The target was a DUF3244 domain-containing protein from Alistipes sp. Its binding site spanned several strands and adjoining loops, where acidic side chains lay among exposed hydrophobic ones.

Target sequence: MKKLFLFIVVLFLGNAYAQNGQVMHEIVMKHGLNPSFTRPIKPRSVKPVEAYINYDFEEIEVNFNDDLEKVVVVIQDQTGQEVCSYCCDTNSEPVVSLPLPISEGAYTLRVMGETYEGEGVFDL

The starting design was an 88-residue minibinder that met this surface with helices 1 and 4: DREEMERKLRLVRDYYRVFKIIVGQGRRNGDREQAVQQLQQYLEQNAQQMDAEMYQAFQQAIQALAQGDENAAEILRRYARNYKEANQ

Here is the predicted structure of the unmutated complex.
């Protein structure tokens, strides 16, 4: 009896905790199919790539809602210089994280592959 | 003790990353129950590296996922934030 009551109270408090979480900042990705494909692969999602600034872990989180095969994920500063890149197979990694740049300024997140090319801008 | 706080925050971040990956794989396969099972196995394999509060937060996140919460990983992100704020 006592253990079951405490368990119920803990579950209720856990829900209250989740409601107070900080919302991650979305990086709006703009994308299009690359017409150089010999056989284009149509994405199944309205947003094949969703990206966020995760302030709590100081990362750029990139979610692949579709299998886009192999992609390169790049962060470029406002001069166009690559500050971070990561090559991955989105079949096995549906979520990747890149370190958040340290310097303040404007940046571009780019995701480039044979089936998808997109970019989004963010400021720090 | 600042070094210890930063080490624990990196550990929670790594758990959050693993949680998100397993959930994402489960979403693509349409198999939330498999993701829950994989997360439970991961928790047990890493339990000796966790204090009781971290273990509890991870288990709460698994339970939330099992109940259909699409934002279950946020329990780990919020735990990290609360820990950081308590140790400023």
């Amino acid at each position: 009896m006592k253990k079951l009551f405490l368990f119920i109270v803990v579950l209720f408090l856990g829900n209250a905790y989740a409601q107070n979480g900080q919302v991650m900042h979305e990086i709006v990705m703009k994308h299009g199919l690359n017409p150089s494909f010999t056989r284009p692969i149509k994405p199944r999602s309205v947003k094949p790539v969703e990206a966020y600034i995760n302030y709590d872990f100081e990362e750029i989180e990139v979610n692949f809602n579709d299998d886009l095969e192999k992609v390169v994920v790049v962060i470029q500063d406002q001069t166009g210089q690559e500050v971070c890149s990561y090559c991955c197979d989105t079949n096995s990694e549906p979520v990747v994280s890149l370190p958040l740049p340290i310097s303040e300024g404007a940046y571009t997140l780019r995701v480039m592959g044979e089936t998808y090319e997109g970019e989004g801008v963010f400021d720090l | 003790d600042r070094e210890e706080m930063e080490r624990k925050l990196r550990l929670v971040r790594d758990y959050y990353r693993v949680f998100k990956i397993i959930v994402g794989q489960g979403r693509r396969n349409g198999d939330r129950e498999q993701a829950v099972q994989q997360l439970q196995q991961y928790l047990e394999q890493n339990a000796q590296q966790m204090d009781a509060e971290m273990y509890q937060a991870f288990q709460q996140a698994i339970q939330a996922l099992a109940q259909g919460d699409e934002n279950a990983a946020e329990i780990l992100r919020r735990y990290a934030r609360n820990y950081k704020e308590a140790n400023q």

Binding was never measured, and every structure and outcome described here was computed.

## Variant 1

The combination p.Val12Phe/p.Arg77Tyr/p.Arg81Tyr/p.Asn82Phe came out far behind the start in the prediction. Binder Val12 had rested on target Phe57, and both arginines against target Asp56, with Arg77 forming a salt bridge. The variant could not be placed reliably. Aromatic bulk and lost positive charge may both have contributed.

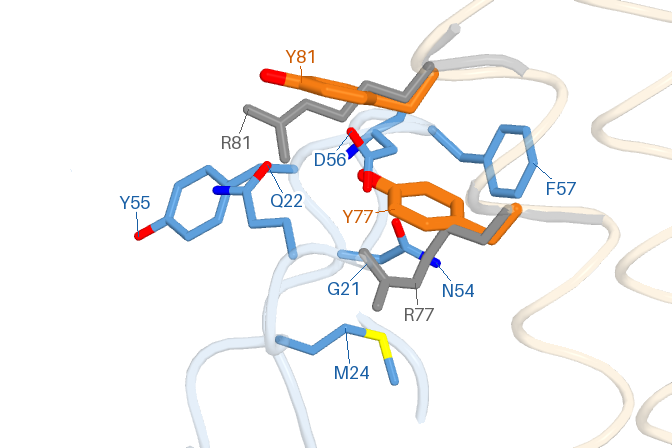
The swaps p.Arg77Tyr/p.Arg81Tyr, laid onto the earlier pose near target Asp56 and Phe57, with old side chains gray, new ones orange and target residues blue. Here and below, any dashes link polar atoms that lie close in one sampled model; some don't hold up in repeat predictions, and the text doesn't count them.

## Variant 2

With p.Arg28Lys in helix 1, predicted affinity fell. Binder Arg28 had hydrogen-bonded to the backbone of target Phe64, Asp66 and Thr90. Lysine lost the Phe64 bond and the packing against target Asp67, perhaps because its amine could not span as much backbone as a guanidinium group.

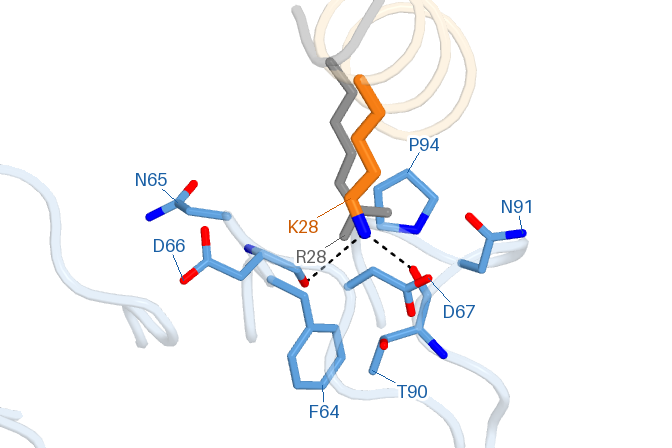
The swap p.Arg28Lys beside target Phe64, Asp66 and Thr90.

## Variant 3

Predicted affinity fell steeply with p.Arg13Gln/p.Arg17Met/p.Arg28Met/p.Leu76Met. Binder positions 13 and 17 lost their salt bridges to target Glu59, although Gln13 hydrogen-bonded to it. Met28 lay against target Phe64 and Asp66 but could not donate arginine's hydrogen bonds. These polar losses were plausible causes, though none was isolated.

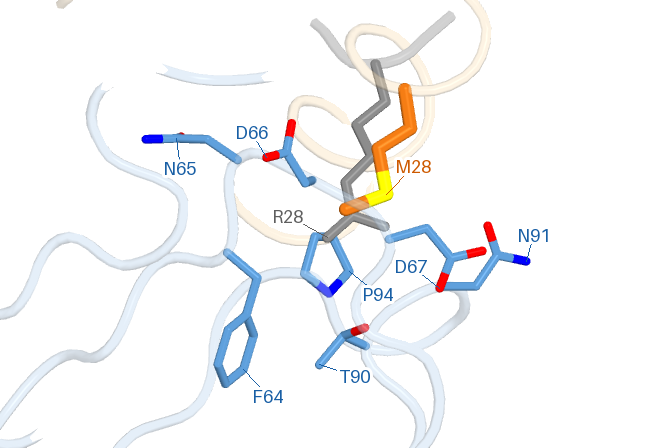
The swap p.Arg28Met among target Phe64, Asp66, Asp67 and Pro94.

## Variant 4

The set p.Val12Phe/p.Lys20Arg/p.Gln25Asp/p.Arg78Glu finished far behind the start in the prediction. Binder Arg20 preserved the salt bridge to target Glu61, but Asp25 lost glutamine's hydrogen bond to the backbone of target Ser92. The binder shifted, and its Arg77 no longer paired with target Asp56. Added negative charge may have suited this acidic surface poorly.

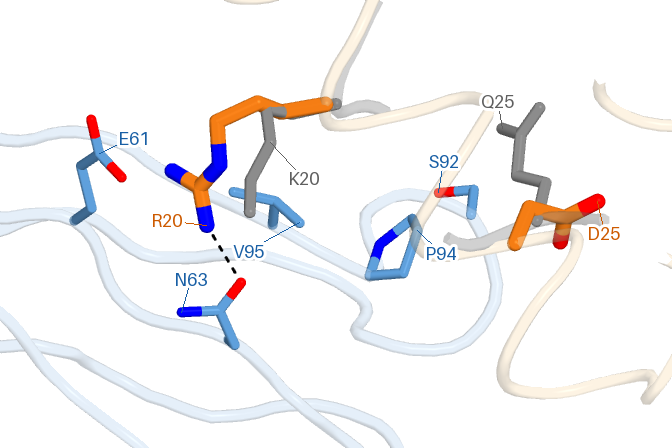
The swaps p.Lys20Arg/p.Gln25Asp near target Glu61, Ser92 and Pro94.

## Variant 5

With p.Val12Leu in helix 1, predicted affinity rose. Both side chains packed against target Phe57, and the longer leucine may have fitted the ring more closely. This variant became the current lead.

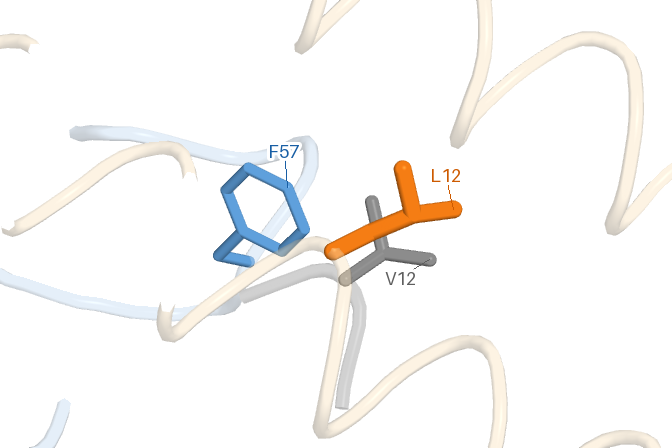
The swap p.Val12Leu beside target Phe57.

## Variant 6

The helix 1 swap p.Tyr16Trp came out far behind the current lead in the prediction. Tyrosine had touched target Phe57 and Glu61 while hydrogen-bonding to the latter. Tryptophan retained only the Phe57 contact, suggesting that an aromatic ring needed a well-placed hydroxyl here.

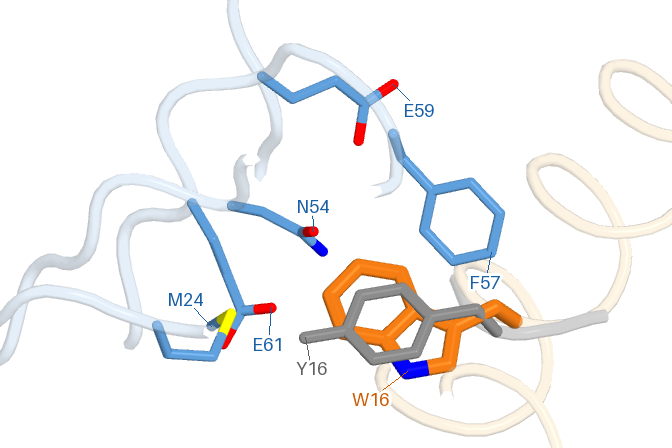
The swap p.Tyr16Trp near target Phe57 and Glu61.

## Variant 7

At the same position, p.Tyr16Lys made predicted affinity fall sharply. No dependable binding arrangement emerged. Lysine could in principle pair with target Glu61, but it lacked the ring that tyrosine had set against target Phe57.

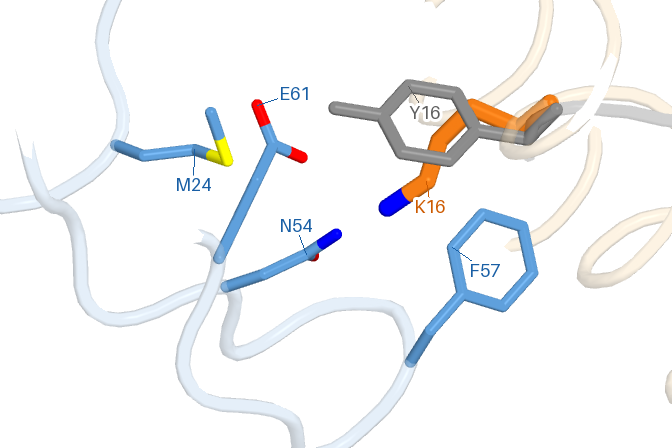
The swap p.Tyr16Lys, laid onto the earlier pose near target Phe57 and Glu61.

## Variant 8

The prediction put p.Arg13Leu, in helix 1, far behind the current lead. Arginine had lain against target Phe57 and Glu59, whereas the leucine variant's placement was uncertain. A long chain with a charged tip probably suited this border between aromatic and acidic surface better than a branched hydrocarbon.

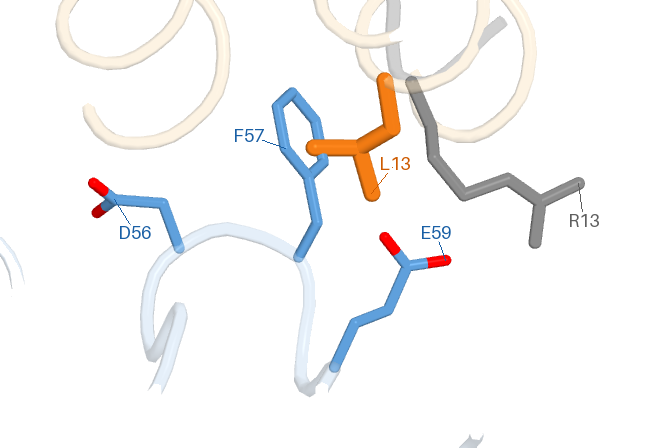
The swap p.Arg13Leu, laid onto the earlier pose near target Phe57 and Glu59.

## Variant 9

For p.Tyr16Ile, the fall in predicted affinity was large. Isoleucine offered neither tyrosine's ring for target Phe57 nor its hydroxyl for target Glu61, and the complex could not be modelled with confidence. Together, the swaps at this position suggested that both features mattered.

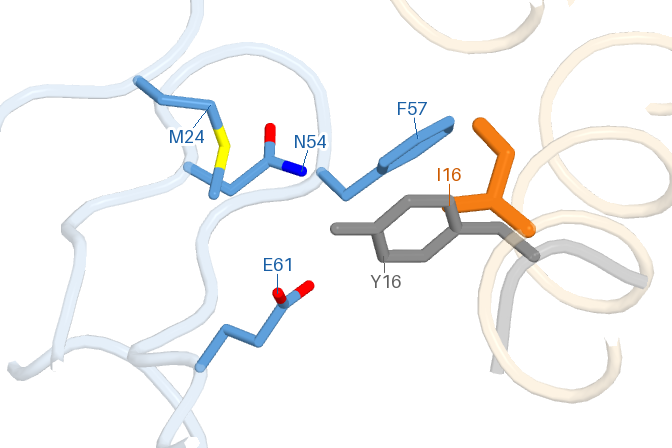
The swap p.Tyr16Ile with target Phe57 and Glu61.

## Variant 10

Introducing p.Lys20Trp into helix 1 left the design far behind in the prediction. Tryptophan hydrogen-bonded to target Glu61 and Asn63 but could not reproduce lysine's salt bridge to Glu61. Binder Leu12 also parted from target Phe57, and binder Arg77 from target Asp56, so accommodating the indole may have disturbed the wider interface.

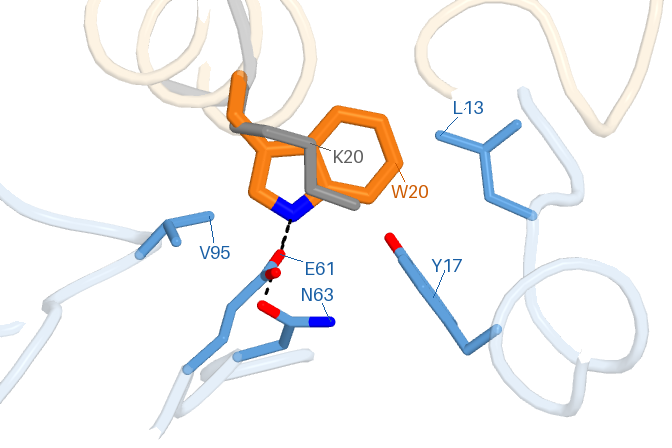
The swap p.Lys20Trp near target Glu61, Asn63 and Val95, with the old binder laid onto the new pose.

## Variant 11

When p.Arg28Lys was made in the Leu12 background, predicted affinity fell steeply. Arginine had bonded to the backbone of target Phe64, Asp66, Thr90 and Asn91. Lysine held only the Asn91 bond and lost the packing on target Asp67 and Pro94, which probably loosened this end of the helix.

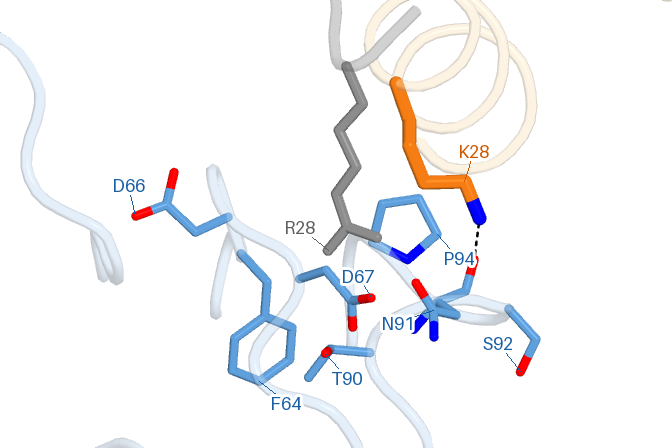
The swap p.Arg28Lys near target Asp66, Thr90 and Asn91.

## Variant 12

The helix 1 swap p.Gly24Val came out ahead in the prediction. Glycine had only grazed target Pro94, while valine nestled against target Asn63, Pro94 and Val95, apparently filling a gap. Binder Gln25 left Pro94, but binder Ile21 reached Val95, Arg28 met target Asn65, and Arg27 gained a salt bridge to target Glu50. The swap was carried forward alongside Leu12.

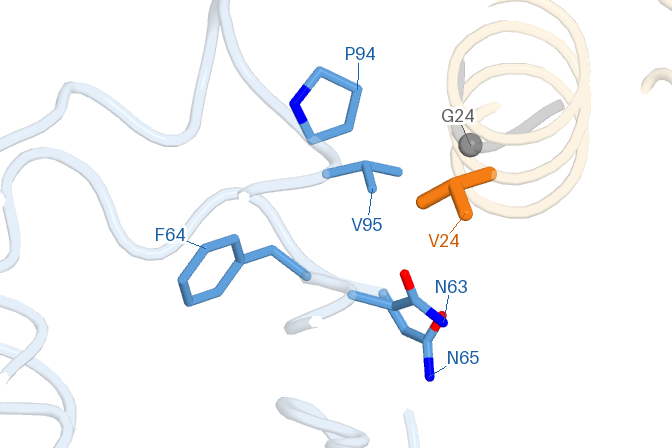
The swap p.Gly24Val facing target Asn63, Pro94 and Val95.

## Variant 13

Predicted affinity fell with p.Arg81Tyr in helix 4. Tyrosine touched target Asn20 and Asp56 but gave up arginine's salt bridge to Asp56 and its contact with target Val23. Some helix 1 packing disappeared too. A positive charge seemed preferable beside this acidic loop.

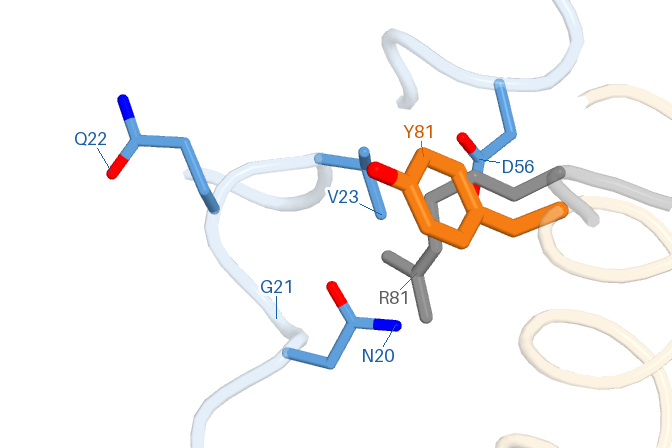
The swap p.Arg81Tyr near target Asn20, Val23 and Asp56.

## Variant 14

The swap p.Arg13Lys left predicted affinity essentially unchanged. Lysine kept arginine's packing on target Phe57 and Glu59 and added a salt bridge to Glu59, while binder Leu12 lost contact with Phe57. Either long, basic residue appeared to serve, and the current lead kept arginine.

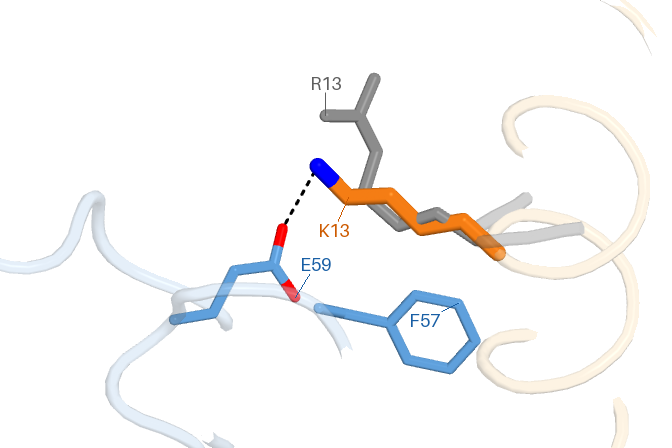
The swap p.Arg13Lys beside target Phe57 and Glu59.

## Variant 15

With p.Arg17His in helix 1, the design came out about level in the prediction. Arginine had scarcely reached target Ser97, whereas histidine hydrogen-bonded to target Glu59 and Ser97; binder Arg81 meanwhile lost contact with target Val23. The new bonds may have done little more than replace bonds to water. The swap was not retained.

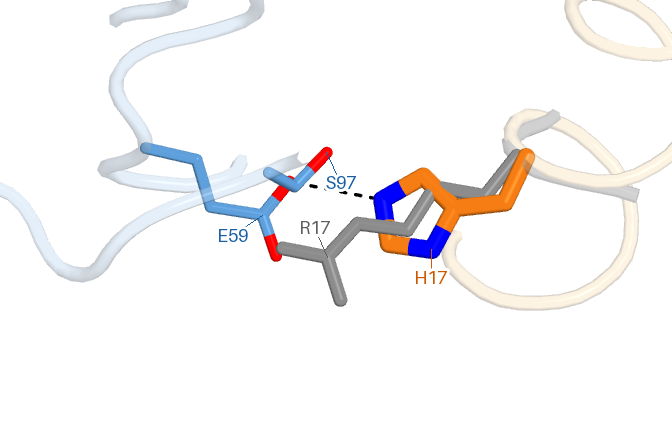
The swap p.Arg17His with target Glu59 and Ser97.

## Variant 16

Predicted affinity rose with p.Asp1Ser/p.Leu12Val/p.Arg77Val/p.Arg78Ser. In helix 4, Val77 packed against target Val23 and Asp56, giving up arginine's salt bridge, and binder Glu74 settled onto target Val23 and Met24. Binder Ser78 and Val12 only brushed the target, and Ser1 made no lasting contact. Smaller side chains may have let helix 4 sit more snugly, but no single swap could be credited. All four entered the current lead.

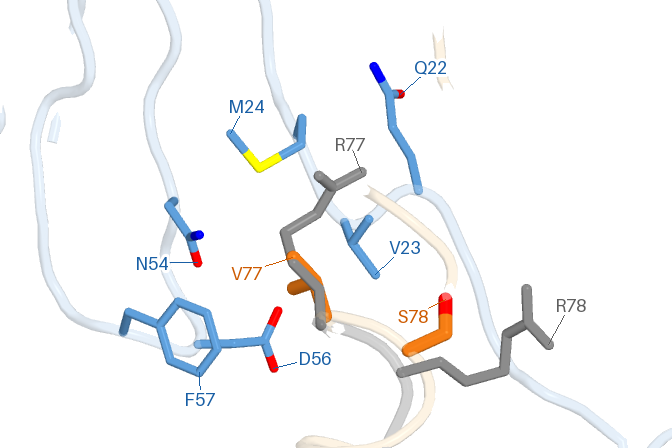
The swaps p.Arg77Val/p.Arg78Ser near target Val23, Met24 and Asp56.

## Variant 17

In this background, p.Arg28Lys left predicted affinity about where it was. Lysine lost arginine's backbone bonds to target Phe64 and Asp66, kept the one to Thr90, and formed a salt bridge with target Asp67. That pairing, absent from the earlier lysine variants, may have offset the loss. Arg28 stayed.

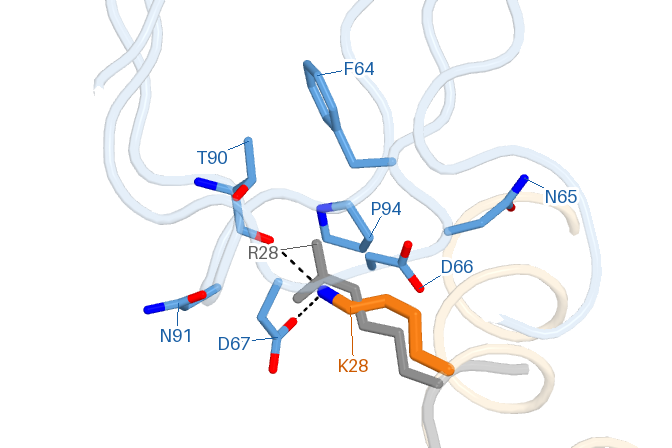
The swap p.Arg28Lys near target Asn65, Asp67 and Thr90.

## The resulting design

Variant 16 was the best overall and came out far ahead of the start in the prediction. With position 12 restored to valine, it differed from the start by p.Asp1Ser/p.Gly24Val/p.Arg77Val/p.Arg78Ser, and its interface was modelled with confidence.

Final sequence: SREEMERKLRLVRDYYRVFKIIVVQGRRNGDREQAVQQLQQYLEQNAQQMDAEMYQAFQQAIQALAQGDENAAEILVSYARNYKEANQ

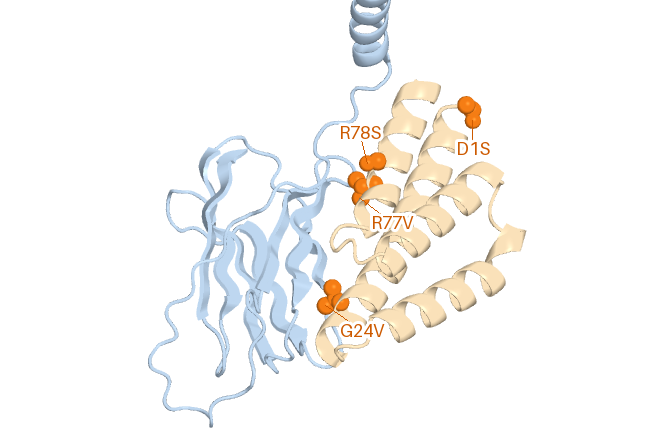
The whole final complex, with the target pale blue, the binder pale orange and side chains that differ from the start as orange spheres.

The predictions favored a binder whose helix 1 matched both the acidic and the hydrophobic parts of the site. That meant tyrosine at 16 for target Phe57 and Glu61, arginine or lysine at 13 beside target Glu59, lysine at 20 for target Glu61, and a compact hydrophobic residue, valine, at 24 against target Pro94 and Val95. Arginine at 28 was the most dependable partner for the target backbone, with lysine matching it in only one background.

On helix 4, the predictions favored arginine at 81 beside target Asp56 and accepted smaller residues at 77 and 78 as part of a combined change. They disfavored replacing binder Tyr16, putting leucine at 13, or trading the charge at 20 or 81 for an aromatic ring.